The target is 3-deoxy-D-manno-octulosonate 8-phosphate phosphatase from Flavobacteriia.

Target sequence: MNYKIKLRNIKNFIFDVDGVFTNNSVMVFENEFIRTLNARDSYAVQYAAKLGYRIFIVTGGESTAVKKALLKLGVTEVYLESSNKLEVFNNLVVKHGVDPLETLYMGDDIPDIPLLQNVLLPCCPFDACIDVRKHVEYISPIKGGEGCVRDVIEQTLRVQENWLKDNAYTW

Starting minibinder sequence: SEFEAFERRYRVMNPAERRRARELLFEEYSRYKAAALGPRGGEARLRAEQAWRKSPQAQLFVRLHQVMRRLDAQ

All structures and outcomes described here are computed predictions, and none has been checked by experiment.

## Variant 1: R53Y and R69Y

R53Y with R69Y comes out far behind the starting template in the prediction. In the template, binder R53 hydrogen-bonds to the backbone of target G97, and binder R69 forms a salt bridge with target E137. The variant cannot be placed reliably. Tyrosine cannot keep that salt bridge, but either mutation could be responsible.

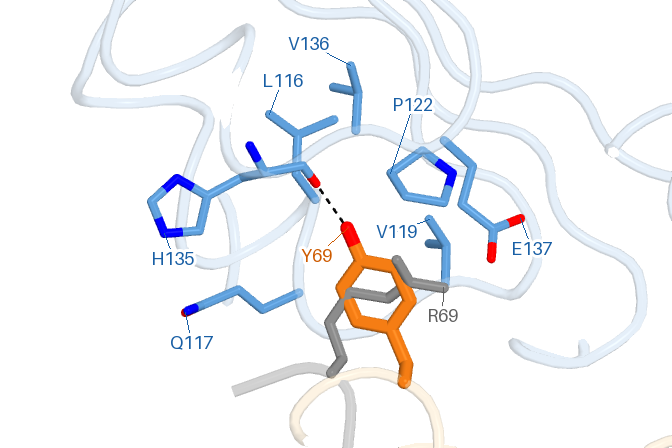
R69Y, with the old side chain in gray, the new one in orange and target residues, including Q117, P122 and E137, in blue. Here and below, any dashes link polar atoms that lie close in one sampled model; the text goes by what most predictions agree on, which may be fewer bonds.

## Variant 2: E23W and E49K

Pairing E23W with E49K puts the prediction far behind the template. Binder E23 originally rests against target M1, and binder E49 pairs with target K11. No dependable complex emerges. A lysine facing K11 may be repelled, though its effect cannot be separated from the tryptophan's.

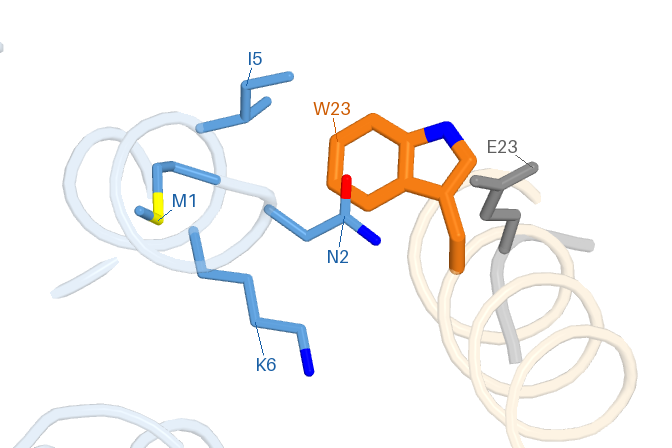
E23W beside target M1, N2, I5 and K6.

## Variant 3: R19D

R19D comes out ahead in the prediction and becomes the template. Both side chains at this helix 2 position only graze target M1, so direct contacts do not explain the gain.

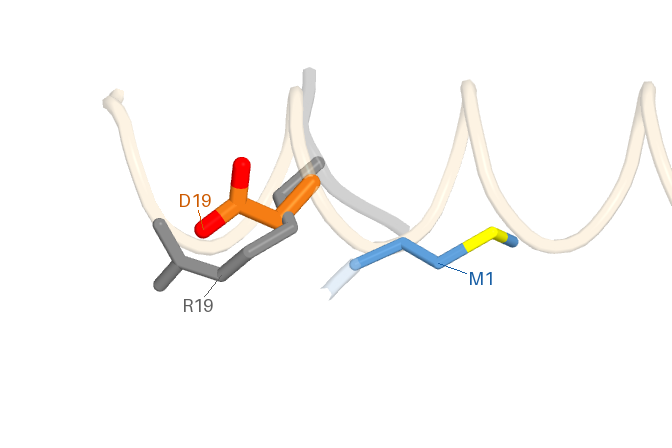
R19D beside target M1.

## Variant 4: F26I and A73R

With F26I and A73R, the prediction is about level, and the template stays. In binder helix 2, isoleucine keeps the phenylalanine's contacts with target K6, N9 and L120 but loses M1. In helix 4, arginine lies against target H135 as alanine does. An aromatic ring seems dispensable at position 26.

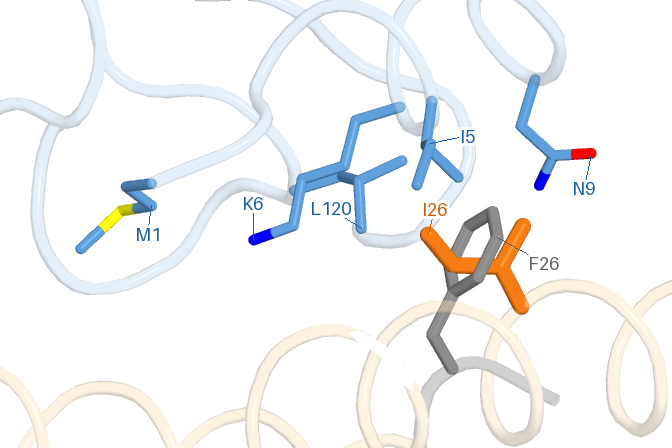
F26I among target M1, K6, N9 and L120.

## Variant 5: F61L

F61L falls behind in the prediction and is dropped. Binder F61, in helix 4, brushes target L101, while leucine makes no lasting target contact. So marginal a contact hardly explains the result, and the ring may instead support the binder's own packing.

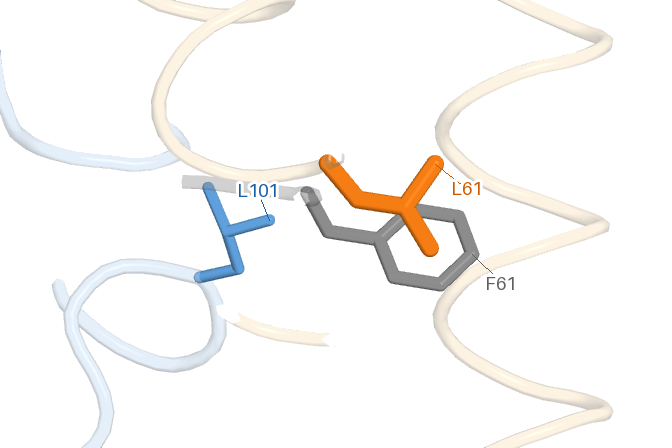
F61L near target L101.

## Variant 6: K33Y

The prediction places K33Y far behind the template. From helix 2, binder K33 forms salt bridges with target loop residues D99 and E102, and with tyrosine there is no trustworthy binding arrangement. As a lone mutation, this suggests that a positive charge facing the acidic pair is central to the interface.

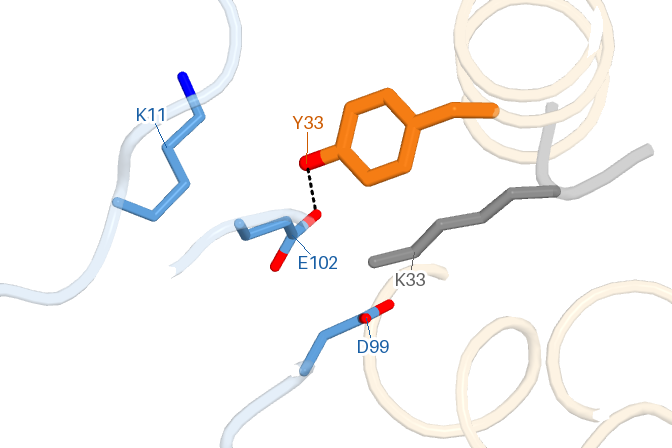
K33Y with target K11, D99 and E102.

## Variant 7: R53L

R53L moves ahead in the prediction and is carried forward. In the current template, this helix 3 arginine lies against target D99 without a salt bridge. Leucine covers both G97 and D99, and binder Q50 gains a hydrogen bond to the backbone of target K95. A compact nonpolar side chain may seat the helix better on this loop, even though binder E49 now approaches the like charges of target D99 and E102.

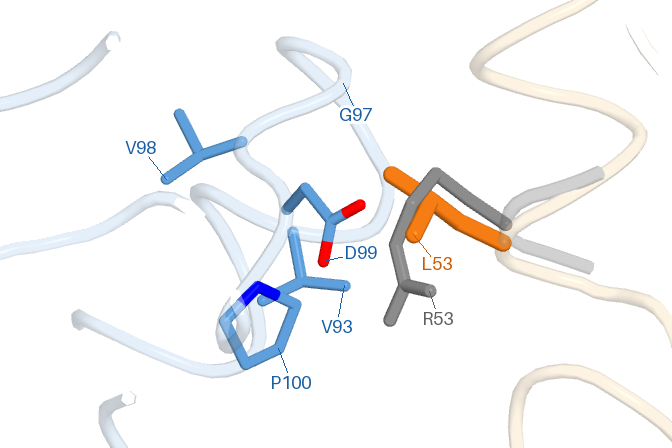
R53L against target V93 and the loop from G97 to P100.

## Variant 8: F26W

F26W comes out behind the template in the prediction. Tryptophan retains the contacts with target N9 and L120, loses M1 and adds nothing. The larger ring may fit this space poorly.

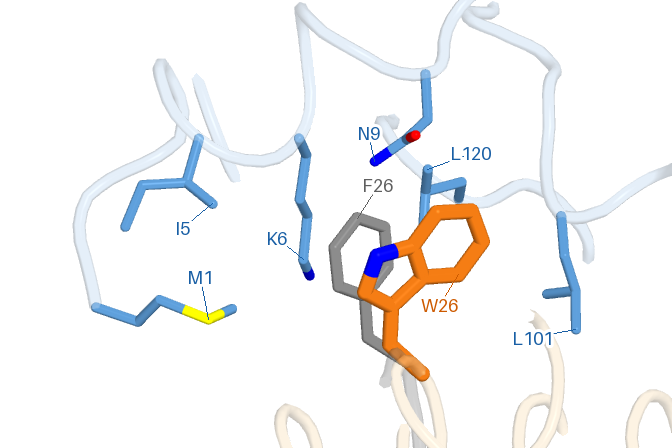
F26W among target M1, N9, L101 and L120.

## Variant 9: F26P

F26P finishes roughly even in the prediction and is not adopted. Of the phenylalanine's packing against target M1, N9 and L120, proline keeps only L120, while its backbone hydrogen-bonds to N9. Proline usually strains a helix, so the new bond may be offsetting a cost.

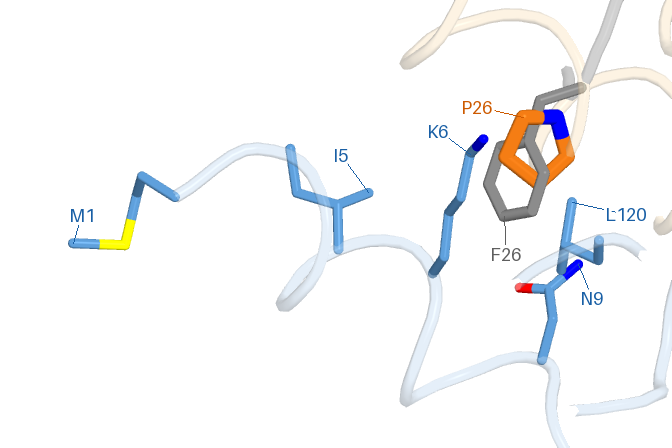
F26P with target M1, N9 and L120.

## Variant 10: E23G and F61W

Together, E23G and F61W land behind the template in the prediction. Glycine gives up most of the glutamate's contact with target M1, and tryptophan only skims target L101, as phenylalanine does. Binder A73 also leaves target H135. Glycine may loosen helix 2, or tryptophan may crowd its neighbours.

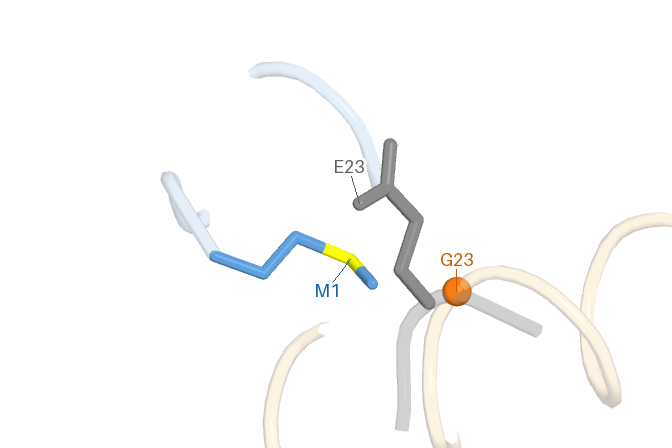
E23G beside target M1.

## Variant 11: Y29H and L53Y

The variant carrying Y29H and L53Y comes out behind in the prediction and is set aside. In helix 2, histidine preserves the hydrogen bond to target D99 and the contact with L101. Tyrosine at binder position 53 meets target V93 and P100 in place of G97 and D99. Both variants containing Y53 fare poorly, which casts suspicion on the ring, but neither isolates it.

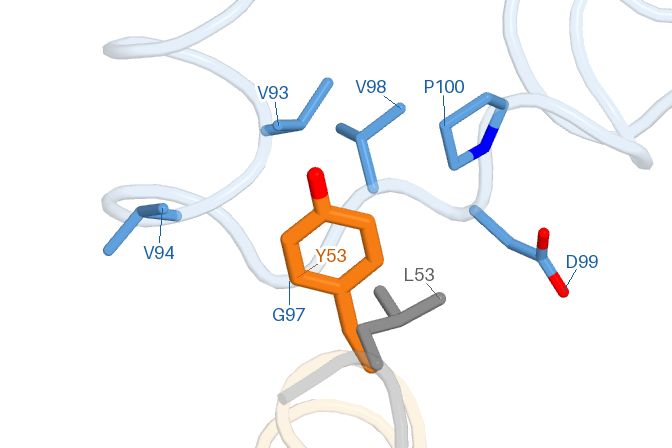
L53Y with target V93, G97, D99 and P100.

## Variant 12: R22L

R22L pulls ahead in the prediction, giving a new template. The helix 2 arginine scarcely reaches target M1, whereas leucine sits against target I5 and K6. Binder D19, E23 and F26 also gain contact with I5, the latter two leaving M1. Leucine probably suits the nonpolar surface formed by the isoleucine and the lysine's hydrocarbon stem.

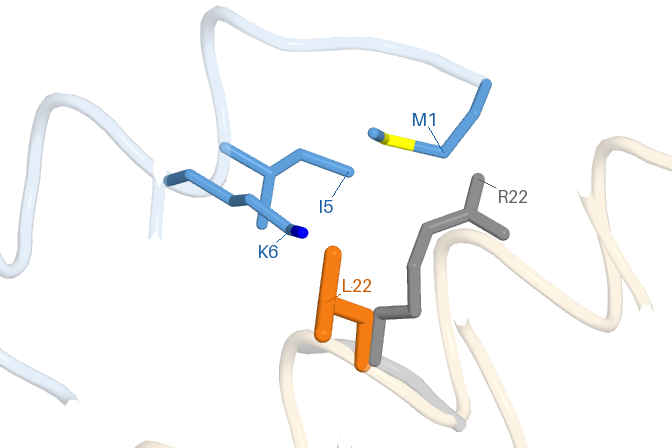
R22L near target M1, I5 and K6, with the old binder overlaid on the new pose.

## Variant 13: F26D and K33R

Combining F26D with K33R leaves the design far behind the template in the prediction. Aspartate hydrogen-bonds to target N9 but loses the ring's contacts with I5, K6 and L120. Arginine maintains the salt bridges to target D99 and E102. A charge on the largely nonpolar patch is therefore the likelier cause, although K33R is not tested alone.

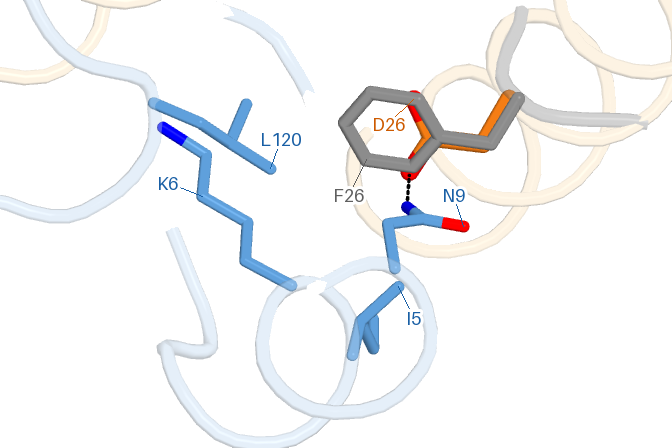
F26D among target I5, K6, N9 and L120.

## Variant 14: Y32Q

Y32Q is about tied with the template in the prediction and is not kept. Neither side chain at this helix 2 position holds a target contact. Binder F26 loses touch with target I5 at no evident cost.

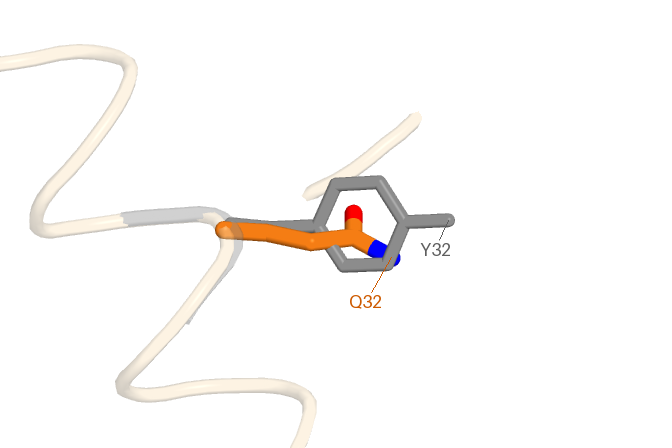
Y32Q, with no target residue near enough to draw.

## Variant 15: F3V and F26L

F3V plus F26L comes out ahead in the prediction, and both enter the template. Binder position 3, in helix 1, has no persistent target contact before or after. Leucine at 26 keeps target K6, N9 and L120 but not I5. New hydrogen bonds join binder S30 to target N9 and binder R69 to the backbone of target L116. Leucine may let helix 2 settle better, but an indirect contribution from F3V is also possible.

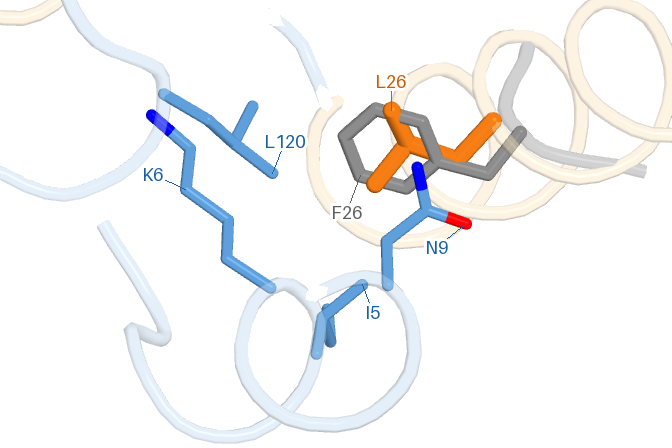
F26L among target I5, K6, N9 and L120.

## Variant 16: Y29N

After Y29N, the prediction remains about level, so the template is unchanged. Asparagine still touches target L101 but loses the tyrosine's hydrogen bond and packing with D99, and binder L26 leaves target K6. That hydrogen bond appears to matter little.

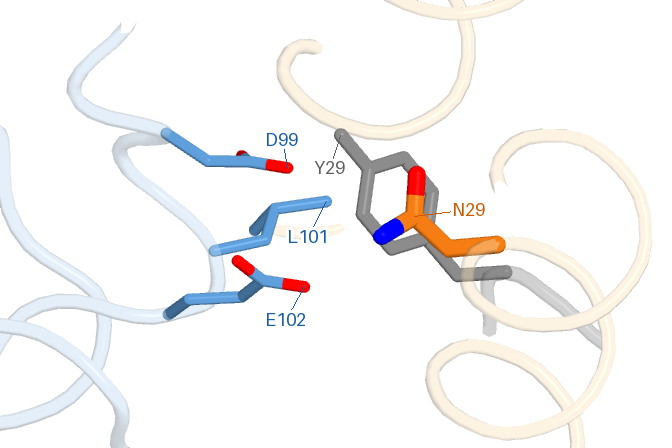
Y29N with target D99, L101 and E102.

## The final design and the target's preferences

Variant 15 is the best overall and comes out far ahead of the start in the prediction, with a confidently modelled interface. It carries F3V, R19D, R22L, F26L and R53L.

Final sequence: SEVEAFERRYRVMNPAERDRALELLLEEYSRYKAAALGPRGGEARLRAEQAWLKSPQAQLFVRLHQVMRRLDAQ

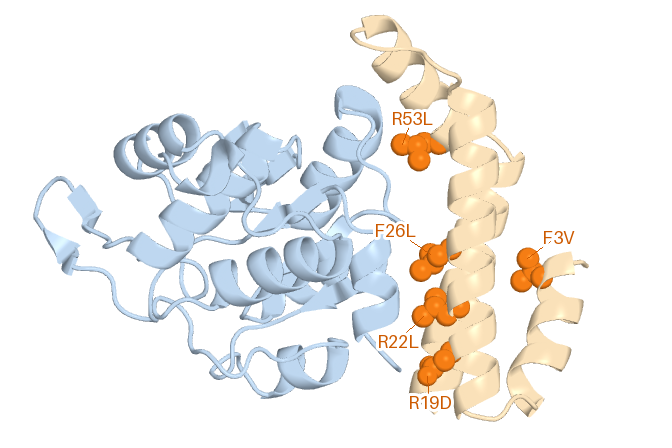
The final complex, with the target in pale blue, the binder in pale orange and the side chains changed from the start as orange spheres.

The predictions favor medium-sized nonpolar side chains at two patches. Binder L22 and L26 cover the surface made by target I5, K6, N9 and L120, while binder L53 lies on the target loop at G97 and D99. Leucine is supported by single mutations at 22 and 53, but only alongside F3V at 26. Aspartate is preferred to arginine at binder position 19, for unclear reasons.

They also favor a positive charge at binder position 33, facing target D99 and E102. Binder R69 looks worth keeping for its salt bridge to target E137 and its hydrogen bonds to the nearby backbone, though it is never changed alone. Binder V62 and H65 cover target L101, and binder S30, Q50 and Q66 add hydrogen bonds, but none of these is probed by mutation. Binder positions 29 and 32 tolerate asparagine and glutamine, respectively.

The predictions argue against tyrosine at binder position 33, tryptophan at 26 and leucine at 61. With less certainty, because the evidence comes from paired mutations, they also disfavor aspartate at 26, lysine at 49, tyrosine at 53 or 69, and glycine or tryptophan at 23.